# Designing an antibody against a Halodesulfurarchaeum thioesterase

The target is a thioesterase superfamily protein from Halodesulfurarchaeum, possibly a single domain of it.

Target sequence: MPDLLSTRITNRWVVRSSHANHLGTAHGGSIVKWMDEVGGMAAVRFAGQWCVTAHMDSVDFVQPIEVDDAVRVEGYVYEAGETSVQVHVEAFKEDMRTGEGELASEADIVYVAVDEDGEPSPVPELQIDSEEGERLKQAAESDSKAD

Starting antibody Fv: VH: DVQLQESGPSLVKPSQTLSLTCSVTGDSGRRNIWSWIRKFPGNRLEYMGYVLTSEFQLYNPSLKSRISITRDTSKNQYYLDLNSVTTEDTATYYCANGNLKYWGQGTLVTVSA VL: DIVLTQSPATLSVTPGNSVSLSCRASQSVSKMLHWYQQKSHESPRLLIKFLSQSVSGIPSRFSGSGSGTDFTLSINSVETEDFGMYFCQQSNNMPFTFGGGTKLEIK

Co-folded model of the target and the binder:
């Protein structure tokens, strides 16, 4: 059974003017697109199948991200249904010099694994074999239930 | 429906790169990951890996230093490159969709001096 | 890697009789176990997906059962077109792995 930590996907971008409004602030849509891409990759890594976005439970924009900022996006699967995969995704404004990240946005996204006909398809059971994994699941569940 | 067709050389010399193309026709299959599988003499099947996007692939660890799976969305084609082949890479190579329901016809590749 | 062990390696059967093919996983694969048929000079053909789910276009005489680590493909009243190789495959863990196959042949 795939473990929560094995589903973790990280990717990085630098915000360019094409991602931002005329004031140099990244569009929320650009950030959400990156979060959905990372979340989708985590879901596919877990399910071993194509996955489609079914629902975004909440998207929180904690602070703005500006042109030339480095953005690190992390996602992991924290719960699985029969055909559904719940992914917690966080975007960090990253200091390129130190690598330290400050939370900028977060979301919980539900994906559904689909077969060749686009019908929902079974996914593996999620396993959590570490204290870190348990803390991450608990953190993601607290955010989800607050909604 | 969806049809897959492998193409490429049937004979490759040791130490060369084996390069194959999978062409997809019919329904675009854009809701799939695309896989390569090979069958050795003696009926042993090996899952080689898949491509999801130009930036996301997953490979069998036994092959990851030698394998590359890529796609060209504009041509609806997917590619396998296997570097530094040996006679032990002689097999029938198949492309398939992510849930391994649609398979190409297979192409035998022989690695021989 | 998850090892799938199929038995028997060869099974001889008279058409009209029923058979069962075994697949055993080295660790649990939940219900993420699939069955394929491959005849000479053909590509593998998906017969059963996710333990016991039917596949469109596959005769109802094929059925799957089992749990976790022990799986069975059943063929009720074998027909002459059923002879060939049968493989199990797991999709619970990457890399996906296949069993070594069972050859079904005429007795």

The site combines helical Met41, Val44 and Arg45 with loop residues, including Gly48 to Trp50, Glu82, Asp115, Glu116 and Pro122 to Glu125. Antibody positions are marked heavy or light, and unmarked residues are the target's. Numbering is sequential along each chain.

All structures and outcomes here come from computation, not measurement. Each round modifies the parent sequence, the best design so far.

## The Trp50 patch and the acidic loops

Q: Round 1 makes heavy L52K and K101L with light K31R and F50V. Heavy Leu52 rests on Val44 and Trp50, heavy Lys101 forms a salt bridge with Glu116, light Lys31 forms one with Glu82, and light Phe50 lies against Pro122. What follows?

A: The set is expected to reduce affinity sharply, and no reliable binding pose emerges. Putting a charge on a hydrophobic patch and removing a salt bridge are both plausible causes.

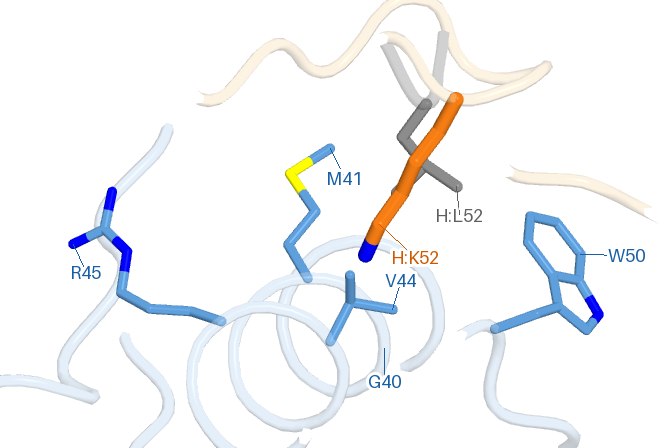
Heavy L52K overlaid on the parent pose near Val44 and Trp50, with the old side chain gray, the new one orange and target residues blue. Dashes in these pictures mark polar contacts in a single prediction; the text counts only contacts that most of the models share.

Q: Round 2 combines heavy N32L and Y102R with light F50V and N92Q. Heavy Asn32 grazes Trp50, heavy Tyr102 meets Glu116, light Phe50 covers Pro122, and light Asn92 skims Met1, Pro2, Pro124 and Glu125. How does it fare?

A: It underperforms badly in silico and cannot be placed confidently. Losing the ring against Pro122 may contribute, though no replacement is isolated.

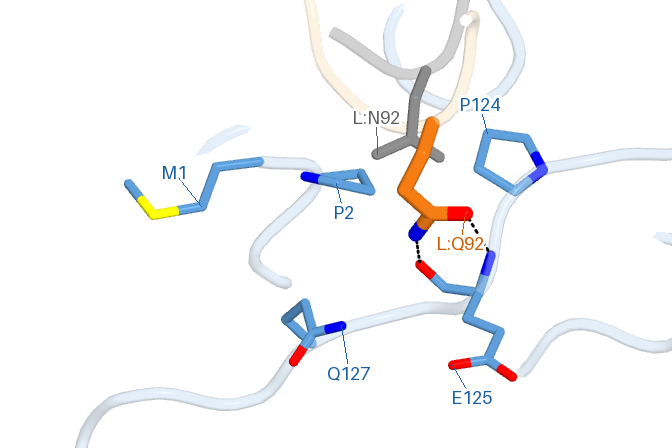
Light N92Q near Met1, Pro2, Pro124 and Glu125.

Q: Heavy Arg31 lies against Trp50, and light Ser30 just reaches Glu125. What do heavy R31L and light S30Y do in round 3?

A: The pair is predicted to be very damaging, leaving the pose uncertain. Tyrosine may be too bulky here, or leucine a poor substitute for a polar residue.

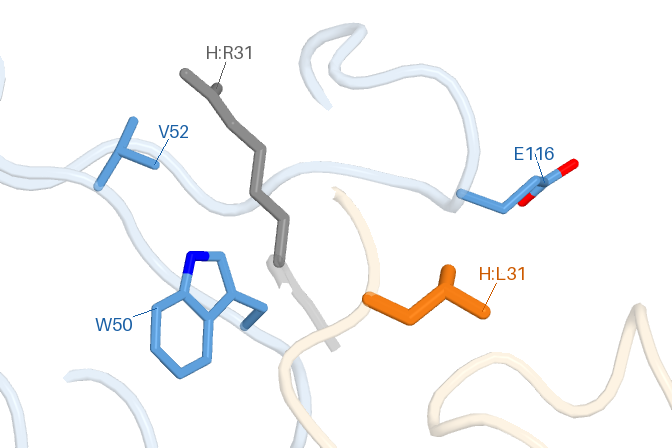
Heavy R31L overlaid on the parent pose near Trp50 and Glu116.

Q: Round 4 tries heavy S54E and N99T. Heavy Ser54 has no lasting contact, while heavy Asn99 hydrogen-bonds to Glu116. What changes?

A: The pair is expected to enhance affinity and becomes the parent sequence. Heavy Thr99 keeps the hydrogen bond and heavy Glu54 finds no steady partner, so the contacts do not explain the gain.

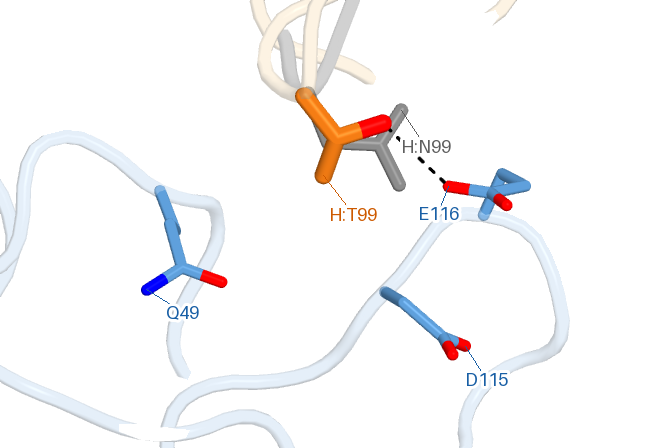
Heavy N99T beside Gln49, Asp115 and Glu116.

## Around Gly48 and the target's N-terminus

Q: Round 5 brings heavy I33L and L52V with light Q53E and F96W. Heavy Ile33 contacts Gln49 and Trp50, and heavy Leu52 contacts Val44 and Trp50. Light Gln53 brushes Pro122, and light Phe96 brushes Gly48. What is the result?

A: The set is predicted to stabilize the complex, and all four replacements carry forward. Heavy Leu33 adds Val44 and Gly48, heavy Val52 retains only Trp50, and light Trp96 settles against Gly48. Light Glu53 remains peripheral, and heavy Phe56 loses Ile9. Glycine leaves the backbone exposed, so fuller coverage there may explain the combined gain.

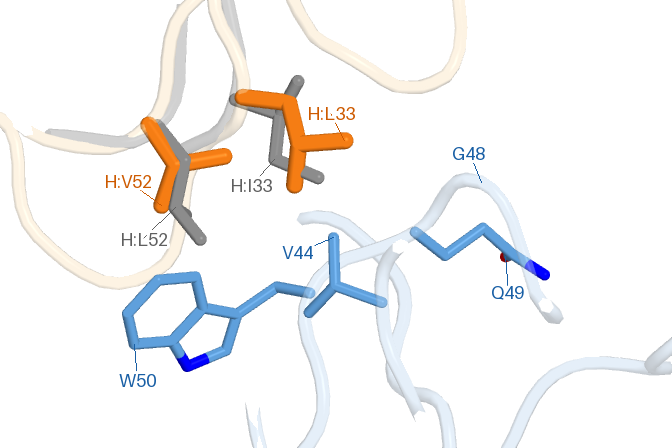
Heavy I33L and L52V with Val44, Gly48, Gln49 and Trp50.

Q: Heavy Arg31 still meets Trp50, and light Asn93 touches Met1 and hydrogen-bonds to its backbone. How do heavy R31D and light N93L perform in round 6?

A: They are predicted to be tolerated, without gain, so the parent stays. Heavy Asp31 contacts Glu116 instead, and light Leu93 trades Met1 for Pro2. Heavy Leu33 loses Gly48, but heavy Asn32 picks up Trp50, perhaps compensating.

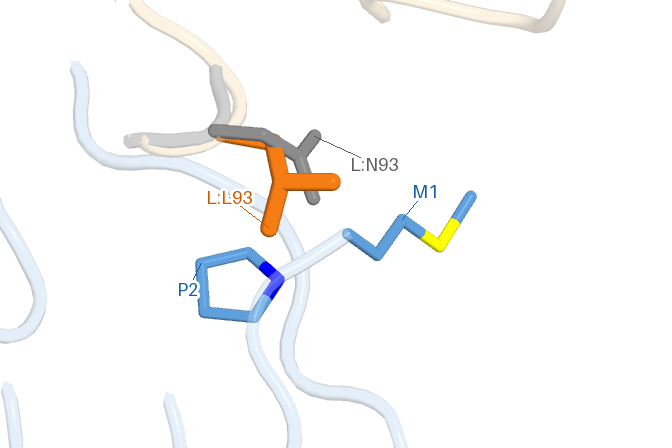
Light N93L beside Met1 and Pro2.

## The helix face and the heavy third loop

Q: Round 7 makes heavy F56L and Y102H with light S30D and S91K. Heavy Phe56 spans Met41, Val44 and Arg45, and heavy Tyr102 meets Glu116. Light Ser30 and Ser91 skim Glu125 and Pro124, respectively. What happens?

A: Predicted affinity is essentially unchanged, and the parent is kept. Heavy Leu56 holds Met41 and Val44, which may suffice, while heavy His102 disengages. Light Asp30 sits near the like-charged Glu125, and light Lys91 grazes Gly48. A new backbone hydrogen bond between light Asn92 and Met1 may offset the losses.

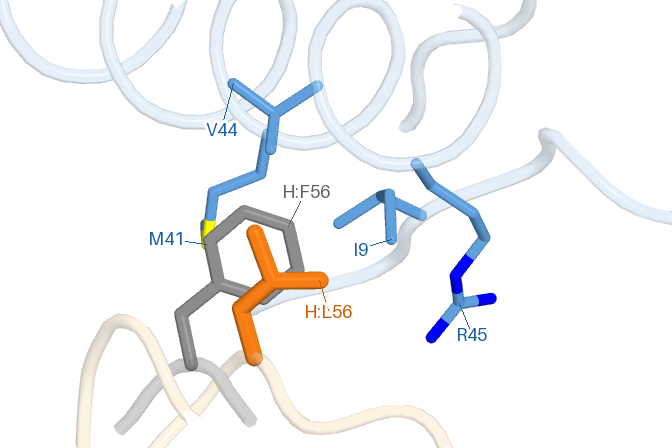
Heavy F56L against Met41, Val44 and Arg45.

Q: Round 8 tests heavy Y50T, F56M and G98R with light S30D. Heavy Tyr50 brushes Val44 and Arg45 on the helix that heavy Phe56 covers. Heavy Gly98 skims Gly48, and light Ser30 skims Glu125. How does this compare?

A: It is predicted to destabilize the complex greatly. Heavy Thr50 loses contact, heavy Met56 misses Val44, and heavy Arg98 presses on Gln49. Heavy Leu33 lets go of Val44 and Gly48, while heavy Val52 swaps Trp50 for Val44. Light Asp30 again nears Glu125, as in neutral round 7, so disturbed hydrophobic packing is the likelier cause.

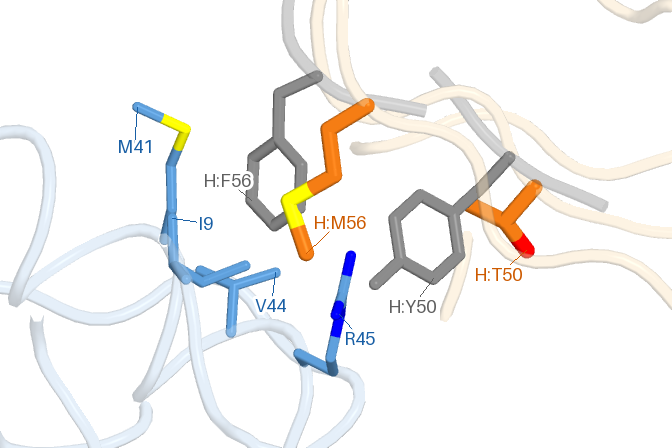
Heavy F56M and Y50T near Met41, Val44 and Arg45.

Q: Round 9 changes heavy Phe56 on the helix and heavy Gly98 beside Gly48. What comes of heavy F56V and G98P?

A: A large loss in silico. Heavy Val56 reaches only Met41, and heavy Pro98 grazes Gly48 and Gln49. Valine may be too short, or proline may distort the loop.

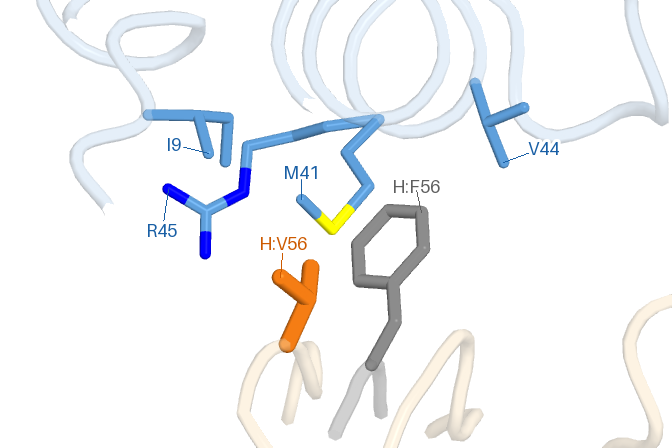
Heavy F56V near Met41, Val44 and Arg45.

Q: In round 10, heavy G98A alters the slight contact with Gly48, and heavy Y102R replaces the ring on Glu116. What is the effect?

A: The pair is predicted to be tolerated but does not displace the parent. Heavy Ala98 still skims Gly48, suggesting room for a methyl group. Heavy Arg102 finds no steady partner despite the nearby acid. Heavy Lys101 loses its packing on Glu116, while heavy Thr99 gains Asp115.

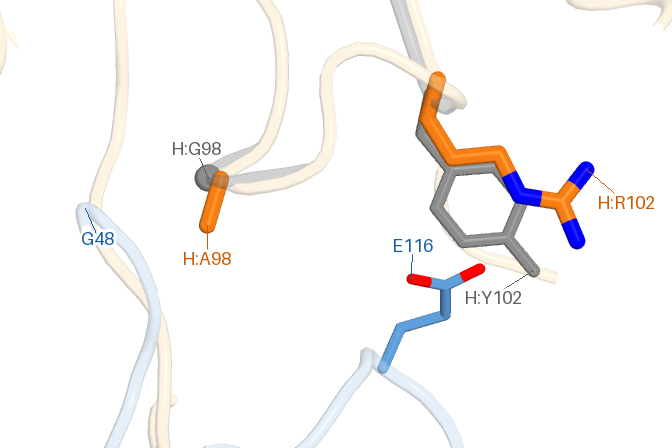
Heavy G98A and Y102R with Gly48 and Glu116.

Q: Heavy Tyr50 brushes Val44 and Arg45, and heavy Leu58 brushes Arg45. What do heavy Y50F and L58I yield in round 11?

A: Expected affinity stays about level, and the parent remains. Heavy Phe50 fits against Val44 and Gly48, and heavy Ile58 against Arg45. Heavy Leu33 loses Gly48, so coverage may simply be redistributed.

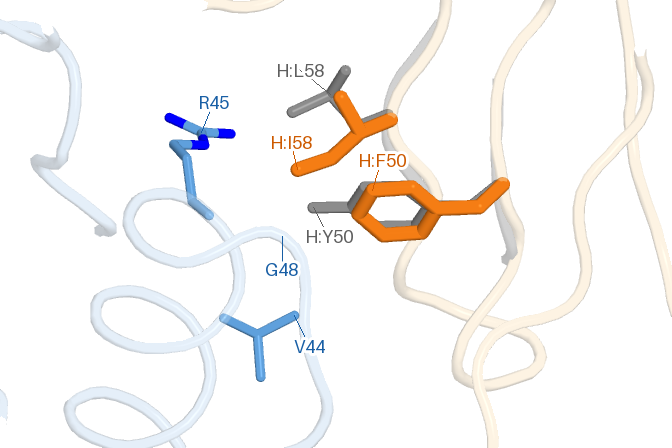
Heavy Y50F and L58I with Val44, Arg45 and Gly48.

## The proline-rich loop and its neighbors

Q: Round 12 joins heavy F56N and T99R with light M32A and N92Y. Heavy Phe56 covers the helix, and heavy Thr99 bonds to Glu116. Light Met32 spans Pro122, Val123 and Pro124, while light Asn92 skims that loop and the N-terminus. What results?

A: Affinity is expected to fall steeply, with no dependable pose. Stripping hydrophobic cover from both helix and loop is a likely contributor.

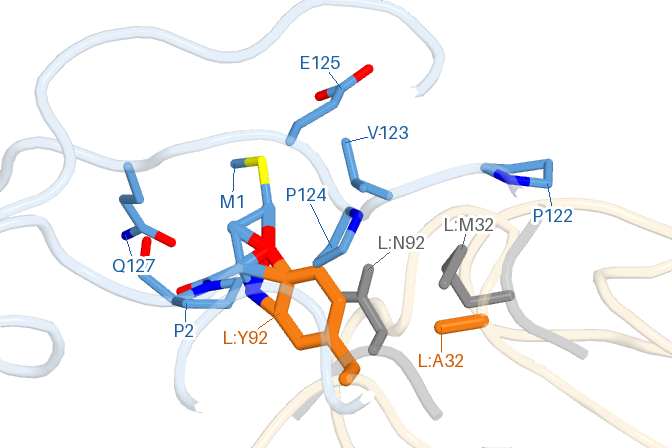
Light N92Y and M32A near Met1, Pro2 and Pro122 to Glu125.

Q: Round 13 makes heavy F56V on the helix, heavy Y102R at Glu116, light M32V on the prolines and light N92W near Met1 and Pro124. How does it rank?

A: It heavily underperforms in silico, and its placement is unresolved. Heavy Y102R was tolerated in round 10, so suspicion falls on the short valines or the bulky tryptophan.

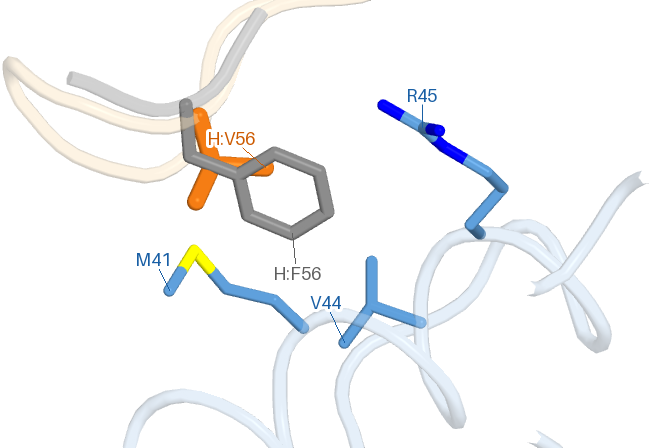
Heavy F56V overlaid on the parent pose near Met41, Val44 and Arg45.

Q: Heavy Lys101 pairs with Glu116, and light Asn92 lightly touches Met1, Pro2, Pro124 and Glu125. What about heavy K101T with light N92W in round 14?

A: They are predicted to be highly damaging, with no trustworthy pose. Threonine cannot form the salt bridge, and tryptophan may crowd its neighbors; either could be responsible.

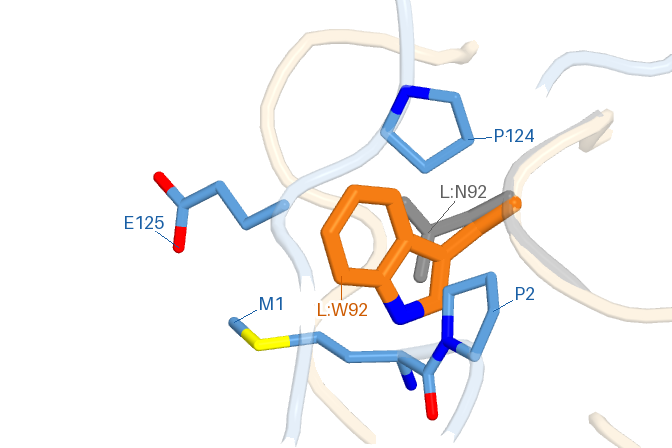
Light N92W overlaid on the parent pose near Met1, Pro2, Pro124 and Glu125.

Q: Round 15 applies heavy L33E, L58R and T99Y with light S91G. Heavy Leu33 contacts Val44 and Gly48 to Trp50, and heavy Thr99 bonds to Glu116. Heavy Leu58 grazes Arg45, and light Ser91 grazes Pro124. What is predicted?

A: The set is predicted to destabilize the complex severely, and no clear pose forms. Possible causes include a charge buried in the hydrophobic patch, repulsion from Arg45 and crowding beside Glu116.

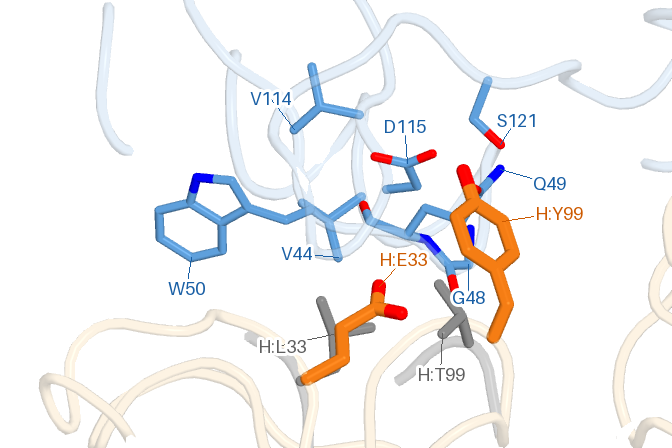
Heavy L33E and T99Y overlaid on the parent pose near Val44, Gln49, Trp50 and Asp115.

## The whole interface

The best design comes from round 5 and outperforms the start in silico, with a confidently modelled interface. It carries heavy I33L, L52V, S54E and N99T, plus light Q53E and F96W.

Final sequence: VH: DVQLQESGPSLVKPSQTLSLTCSVTGDSGRRNLWSWIRKFPGNRLEYMGYVVTEEFQLYNPSLKSRISITRDTSKNQYYLDLNSVTTEDTATYYCANGTLKYWGQGTLVTVSA VL: DIVLTQSPATLSVTPGNSVSLSCRASQSVSKMLHWYQQKSHESPRLLIKFLSESVSGIPSRFSGSGSGTDFTLSINSVETEDFGMYFCQQSNNMPWTFGGGTKLEIK

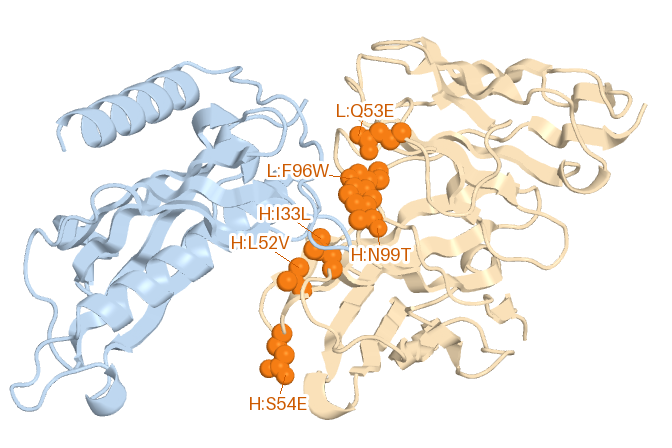
The final complex, with the target pale blue, the antibody pale orange and changed side chains as orange spheres.

Because replacements always came in groups, single-position lessons are inferences. The predictions favor hydrophobic cover from Met41 to Trp50: heavy Leu33 and Val52, phenylalanine or leucine at heavy 56, and light Trp96 against Gly48. Light Met32 and Phe50 cover the proline-rich loop. The acidic residues suit lysines, with heavy 101 facing Glu116, light 31 facing Glu82 and light 49 facing Asp115, supported by a small hydrogen-bonding side chain at heavy 99.

Heavy 102 appears more permissive. The predictions argue against charges at heavy 33 or 52, removing heavy Lys101, shrinking light 32 or 50, enlarging light 92 or heavy 99, and placing arginine or proline at heavy 98.